The target is an ABC transporter ATP-binding protein from Actinomycetes.

Target sequence: MSIDTTRGSTAPASARRAPKNRGGAALVSLRGATVRTADGRALLEVPRLDIAPGERVVITGPSGSGKSLLLSTLTGRWAAGLVFEGGRQATFTRVGFVPQRGLDALHPLAPLARQLRRVTAAGADRVAEVLVSVGLDDPAMHRRRPTELSGGQAQRAAVALAVLTDAPLILADEPTSALDHDTRDQTLRLLDEIIGEHQTLVVATHDGAVADALATRHIRVAAGSIAEVPLRRAGVRP

Starting binder sequence: DDDEDESEESLFELYVKLQRAYFFGFSPSGLTPEDLEALIDFLKKHGSNSSFQSFMIRVLENLKDDDDD

The two are predicted to dock like this:
């Protein structure tokens, strides 16, 4: 059936179709964008990239290739010592971010719910609701410091923080890739399930299986350059 | 009455200002040179090389440089 499926094929309900509206206003646009070190060495070059609202973008590539720099450039928030040149236009100021280790998103010594309320300005009931939704059901956990959580619990707390921003753009940078592939996959599925269809998720990862499961778009980064990769939706997946 | 509890509370509120700068695009304000130094030291001790934490250090270093006048 592979030949006949290109026109009328029906995909599974929840991940069937990418949004097709790339002709509408982009959430973020890059034009002739370059990230350099302070001494001028180019680390990332992006001639043209448009990301629309609602996309699920997966960014792959080897370690050190520029994936995190691409995430930084999409958010407009660059690390110390980096210089951006070129065109960047975005329709947002808020971002959500899930780092590789969930503890890196959190103040290690402050009670979890307190810091979430303070950072996001969300009410206590909303914070508790989101913490439960990410699987931190026990109210006693909401009063713990992040250093008192397991790595998986800290990752779920970092997801809660990202969700509570209500940001149009949410990014995940290789979440828990070194330790536990189940925790990584759960984190990404949790984000995709909780955020709205008009919110955009961008994930940097080494794992191509995430691209197959979640992506509306797949970008590969190598040696500071980007290329769009076709999605794998052939007859292997009817 | 515990000075170290007050210092921890002050450092927490500074950390919140920086997280809000990252997530919401706000400019942090009301930071003294002592606050900047304490928070930079805290981040270097407890942080990683994530783009998130490196961004926070960049914000602090820019504020410190502006205060050198």
């Amino acid at each position: 059936m592979s030949i006949d499926t290109t026109r009328g094929s029906t995909a599974p309900a929840s991940a069937r179709r990418a949004p097709k509206n790339r002709g509408g206003a982009a959430l973020v646009s890059l034009r002739g964008a370059t990230v350099r070190t302070a001494d001028g060495r180019a680390l990332l070059e992006v001639p043209r990239l448009d990301i629309a609202p609602g996309e699920r973008v997966v960014i792959t590539g080897p370690s050190g290739s520029g994936k995190s720099l691409l995430l930084s450039t999409l958010t407009g928030r660059w690390a110390a010592g980096l210089v951006f040149e070129g065109g960047r236009q975005a329709t947002f100021t808020r971002v959500g971010f899930v780092p590789q280790r969930g503890l890196d998103a959190l103040h290690p010594l402050a009670p979890l719910a307190r810091q979430l309320r303070r950072v996001t300005a969300a009410g206590a009931d909303r914070v508790a609701e989101v913490l439960v939704s990410v699987g931190l059901d026990d109210p006693a956990m909401h009063r713990r410091r992040p250093t008192e959580l397991s790595g998986g619990q800290a990752q779920r707390a970092a997801v809660a923080l990202a969700v509570l921003t209500d940001a149009p753009l949410i990014l995940a940078d290789e979440p828990t890739s070194a330790l536990d592939h189940d925790t990584r996959d759960q984190t990404l599925r949790l984000l995709d399930e909780i955020i709205g269809e008009h919110q955009t998720l961008v994930v940097a990862t080494h794992d191509g299986a995430v691209a197959d499961a979640l992506a509306t778009r797949h970008i590969r980064v190598a040696a500071g350059s980007i290329a769009e990769v076709p999605l794998r939706r052939a007859g292997v997946r009817p | 009455d515990d000075d170290e509890d007050e210092s921890e509370e002050s450092l927490f509120e500074l950390y919140v200002k920086l997280q809000r700068a990252y997530f919401f695009g706000f400019s942090p304000s009301g930071l003294t040179p002592e606050d900047l130094e304490a928070l930079i030291d805290f981040l270097k001790k407890h942080g990683s090389n994530s783009s998130f934490q490196s961004f926070m250090i960049r914000v602090l270093e820019n504020l410190k440089d502006d205060d050198d006048d």

All structures and binding effects described here are computed predictions, not measurements.

## Position 24

What does Phe24→Trp do in the binder's first helix? Predicted binding is much weaker, so the starting sequence remains the working design. Phe24 rests against the target's Arg94 and Thr120, whereas the tryptophan variant cannot be placed reliably on the target. The larger double ring may not fit there.

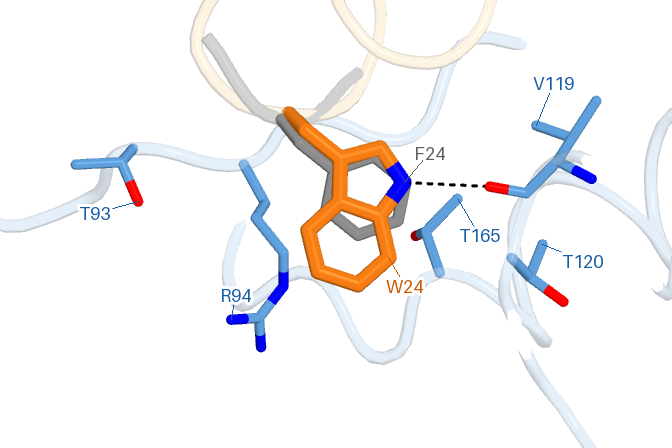
Phe24→Trp near the target's Arg94 and Thr120, with the old side chain in gray, the new one in orange and target residues in blue. Dashes in these pictures mark polar contacts in a single prediction; a bond that most other predictions lack is treated as absent in the text.

## Position 12

How does the binder respond to Phe12→Met, in the same helix? Predicted binding weakens greatly, and the mutation is dropped. Phe12 lies among the target's His107, Ala110, Arg114, Gln115 and Arg118; with methionine, the binding arrangement becomes uncertain. A flexible chain probably cannot replace the broad, rigid face of the ring.

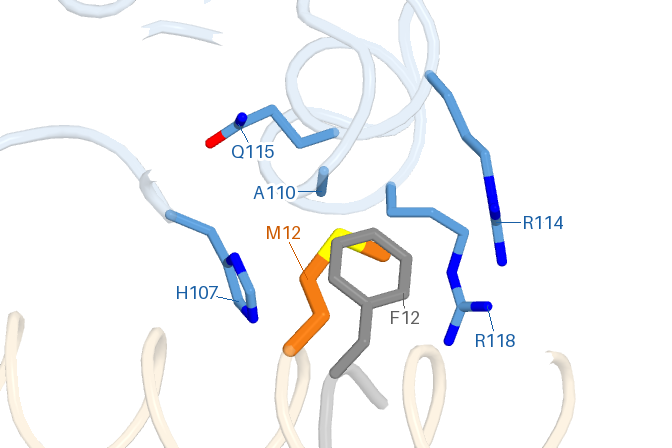
Phe12→Met beside the target's His107, Ala110, Arg114, Gln115 and Arg118.

## Position 48

What follows from Ser48→Met, in the binder loop between the second and third helices? Predicted binding is stronger, and this variant becomes the working design. Serine forms a hydrogen bond with the target's Asp104. Methionine gives that up but lies against both Asp104 and Pro108, suggesting that added nonpolar contact outweighs an exposed hydrogen bond, for which water competes.

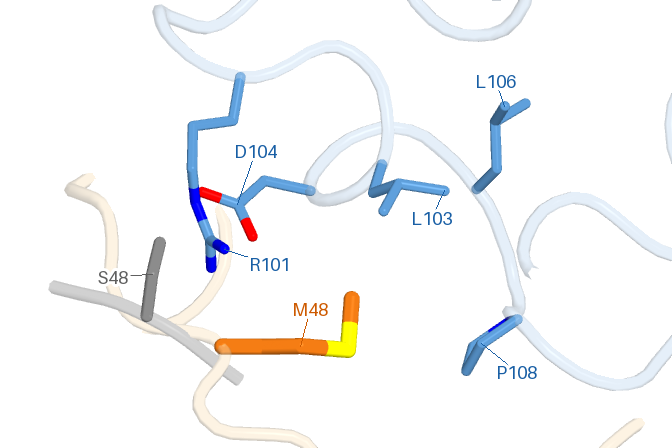
Ser48→Met near the target's Asp104 and Pro108.

## Position 58

What is the effect of Arg58→Ala, in the binder's third helix? The variant has weaker predicted binding and is set aside. Arginine donates hydrogen bonds to the backbone of the target's Ala79 and Leu82, while alanine keeps only the contact with Ala79 and Ala80. Elsewhere, the binder's Ser54 leaves Ala79 and its Phe52 meets the target's Pro99 and Asp104. The lost hydrogen bonds may account for the decline.

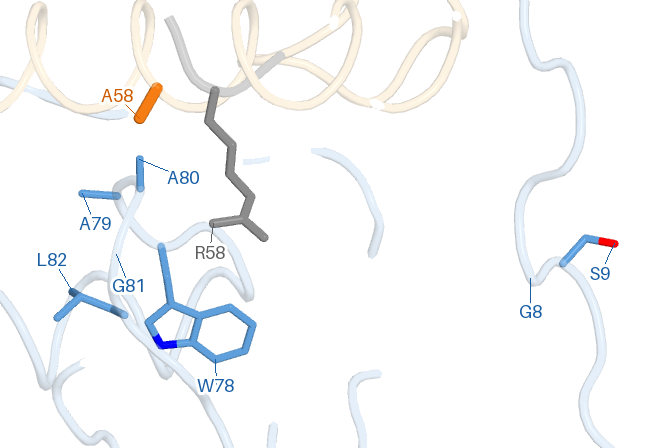
Arg58→Ala beside the target's Ala79, Ala80 and Leu82.

## Position 51

How does Ser51→Met, also in the third helix, fare? It gives stronger predicted binding and joins the working design. Serine only grazes the target's Ser72, Phe97 and Asp173, but methionine reaches Leu71 and settles against Phe97. Burying these hydrophobic side chains together is the likely benefit.

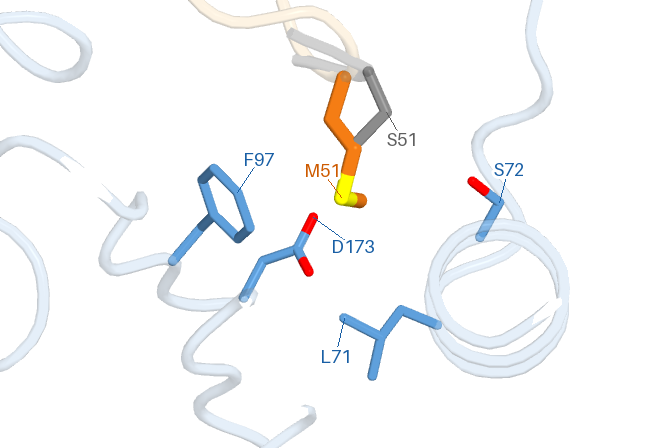
Ser51→Met among the target's Leu71, Ser72, Phe97 and Asp173.

## Position 23

What happens with Phe23→Asp in the binder's first helix? Predicted binding is far weaker, so Phe23 stays. Both residues make backbone hydrogen bonds to the target's Arg77 and Val95, but aspartate loses the ring's contacts with Gly96, Phe97, Val119, Leu161 and Thr165. The binder's Gln19, Met51 and Arg58 also lose contacts. A short, charged side chain presumably leaves this largely hydrophobic pocket unfilled and is costly to bury.

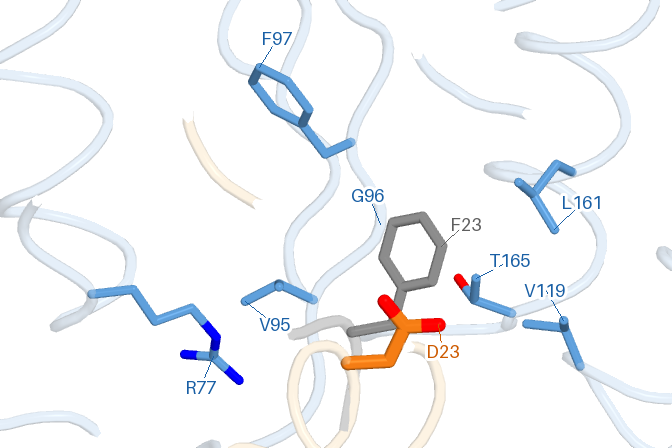
Phe23→Asp among the target's Val95, Phe97, Val119, Leu161 and Thr165.

## Position 47

What does Gly47→Asn do in the binder loop following the second helix? Predicted binding is essentially unchanged, and glycine is retained. Glycine sits at the margin of the target's Arg101 and Asp104, while asparagine forms a hydrogen bond to Arg101 through its own backbone. An extra hydrogen bond evidently need not improve a design.

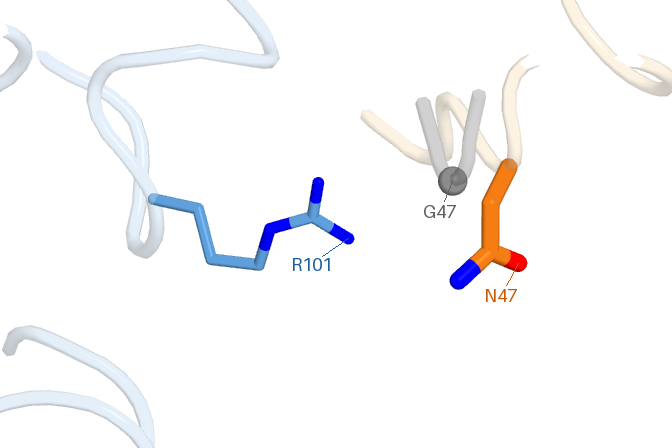
Gly47→Asn next to the target's Arg101.

## Positions 46 and 58

How do His46→Tyr, in the binder's second helix, and Arg58→Ala behave together? Predicted binding is stronger, and both mutations enter the working design. Histidine touches only the target's Pro108; tyrosine also reaches Leu109 and Thr147, and its backbone forms a hydrogen bond to Arg101. Ala58 stays against the target's Ala79 and Ala80 but gives up arginine's hydrogen bonds and its contact with Trp78.

Since Arg58→Ala alone weakened predicted binding earlier, tyrosine's wider reach is a plausible explanation. However, His46→Tyr is not tested alone and the working design has since changed, so the credit belongs to the pair.

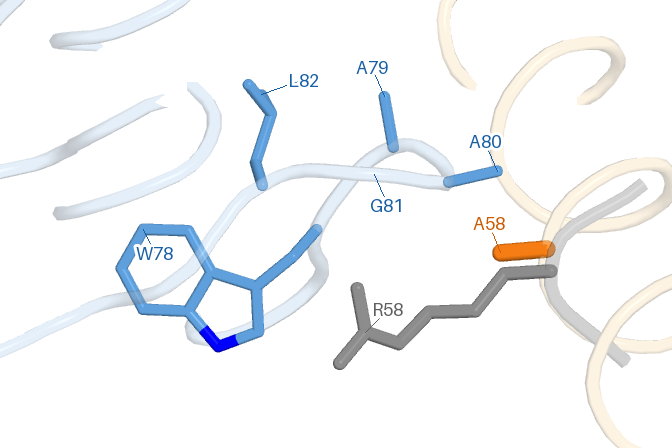
Arg58→Ala alongside the target's Trp78, Ala79, Ala80 and Leu82.

## Position 43

What comes of Leu43→His in the binder's second helix? Much weaker predicted binding results, and leucine is kept. Leu43 leans on the target's Pro108, whereas histidine makes no lasting contact. The binder's Met48 now touches Pro108, but its Tyr46 loses the target's Thr147 and its Phe23 loses the hydrogen bond to Arg77. A polar ring may suit the nonpolar proline poorly and unsettle the binder's position.

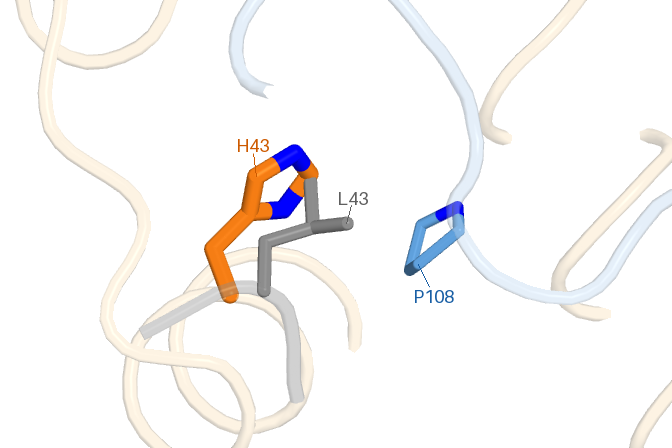
Leu43→His next to the target's Pro108.

## Position 24 with leucine

How does the binder's Phe24→Leu compare? Predicted binding is weaker, leaving the working design as it is. Leucine still touches the target's Arg94 but not Thr120. Neighboring binder residues gain contacts, yet Tyr15 and Phe23 lose hydrogen bonds. Taken with the tryptophan variant, this suggests that the site needs a particular size and shape as well as hydrophobicity.

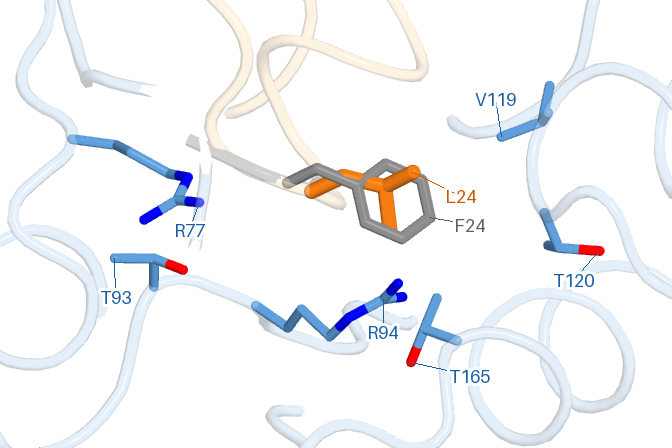
Phe24→Leu near the target's Arg94 and Thr120.

## Position 15

What does Tyr15→Phe change in the binder's first helix? Predicted binding stays about level, and the mutation is not adopted. Removing the hydroxyl removes hydrogen bonds to the backbone of the target's Ala105 and His107, but the ring still lies against Leu106 and His107. The ring therefore seems to matter more than the hydroxyl.

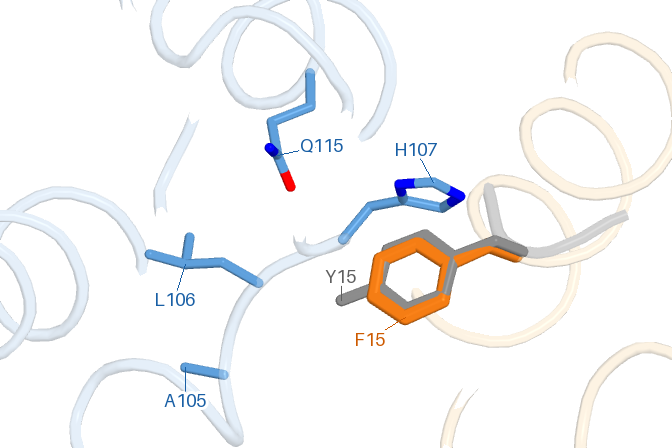
Tyr15→Phe beside the target's Ala105, Leu106 and His107.

## Positions 12 and 49

What happens when Phe12→Tyr is combined with the binder loop mutation Asn49→Gly? Predicted binding is far weaker, and neither is kept. Tyr12 retains the target's His107 and Ala110 but loses Arg114, Gln115 and Arg118. The binder's Tyr15 also loses its hydrogen bonds and its contact with the target's Leu106. Position 49 only brushes the target's Asp104 in either form. The added hydroxyl may displace the ring, but glycine could also loosen the loop, and this variant cannot separate the two.

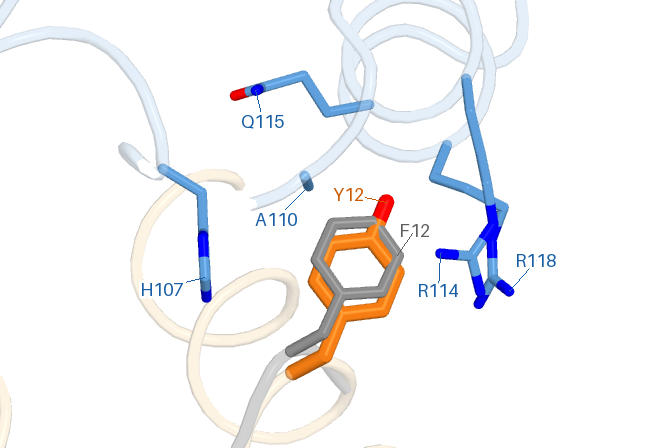
Phe12→Tyr near the target's His107, Ala110, Arg114, Gln115 and Arg118.

## Position 46

What is the result of the binder mutation Tyr46→Val? Predicted binding becomes much weaker, so Tyr46 remains. Valine keeps the target's Pro108 but loses Leu109, Thr147 and the hydrogen bond to Arg101, and the binder's Leu43 also leaves Pro108. Valine is probably too short to span this surface, and its branching close to the backbone is less favorable in a helix.

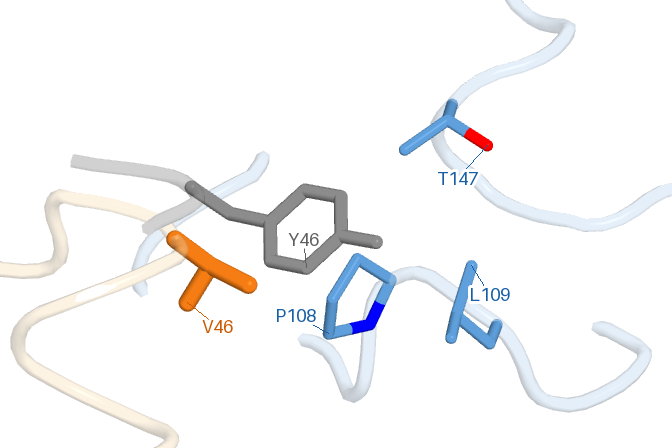
Tyr46→Val beside the target's Pro108, Leu109 and Thr147.

## Positions 24 and 57

How does the binder fare with Phe24→Tyr plus Ile57→Leu in its third helix? There is no clear change in predicted binding, and neither mutation is carried forward. Tyrosine preserves the contacts with the target's Arg94 and Thr120, while both residues at position 57 merely skim the target's Ala80. This fits a preference for a six-membered aromatic ring at position 24, though offsetting effects cannot be excluded.

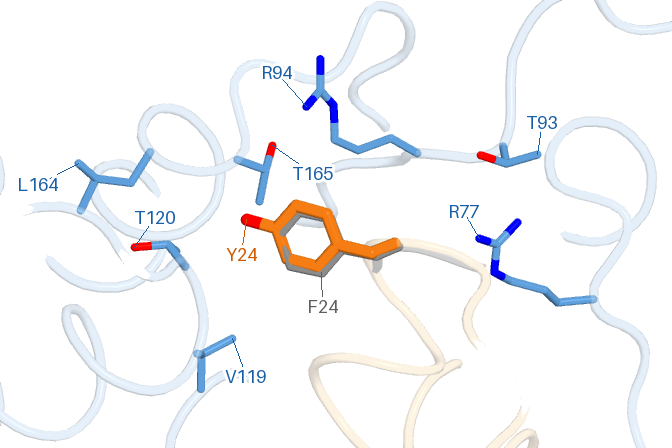
Phe24→Tyr near the target's Arg94 and Thr120.

## Position 61

What does Glu61→Asp do in the binder's third helix? Predicted binding is about the same, so glutamate stays. Both acids touch the target's Ala80, and this contact appears insensitive to the difference in length.

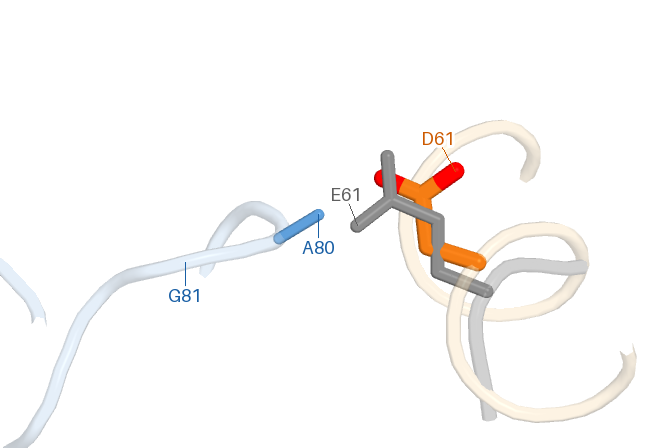
Glu61→Asp beside the target's Ala80 and Gly81.

## What the predictions favor

The best design overall carries His46→Tyr, Ser48→Met, Ser51→Met and Arg58→Ala. Its predicted binding is much stronger than that of the starting binder, and its interface is modelled with confidence.

Final binder sequence: DDDEDESEESLFELYVKLQRAYFFGFSPSGLTPEDLEALIDFLKKYGMNSMFQSFMIAVLENLKDDDDD

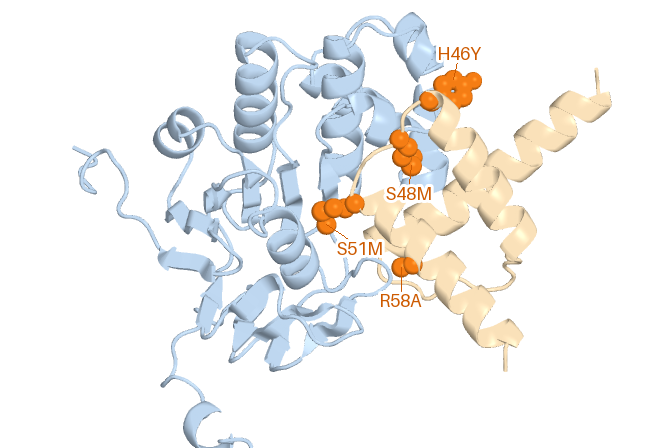
The whole final complex, with the target in pale blue, the binder in pale orange and side chains that differ from the start as orange spheres.

The predictions favor well-fitted aromatic rings along the binder's first helix: Phe12 between the target's His107 and Arg118, Phe23 in the pocket by Val119 and Leu161, and phenylalanine or possibly tyrosine at position 24 against Arg94 and Thr120. Either ring serves at position 15. Salt bridges from the binder's Glu9 and Glu13 to the target's Arg114 and Arg118 are present in both the starting and final models, though their value is untested.

Elsewhere, they favor nonpolar Leu43 and the long ring of Tyr46 around the target's Pro108, and Met51 against its Leu71 and Phe97. Methionine is also preferred to serine at binder position 48, although its contacts are not steady in the final model. Ala58 is supported only in company with Tyr46, and the changes tried at positions 47 and 61 matter little.

The predictions argue against methionine at binder position 12, aspartate at 23, tryptophan or leucine at 24, histidine at 43 and valine at 46. Overall, they favor side chains that closely fill the target's nonpolar surfaces over added polarity or a poorly matched shape.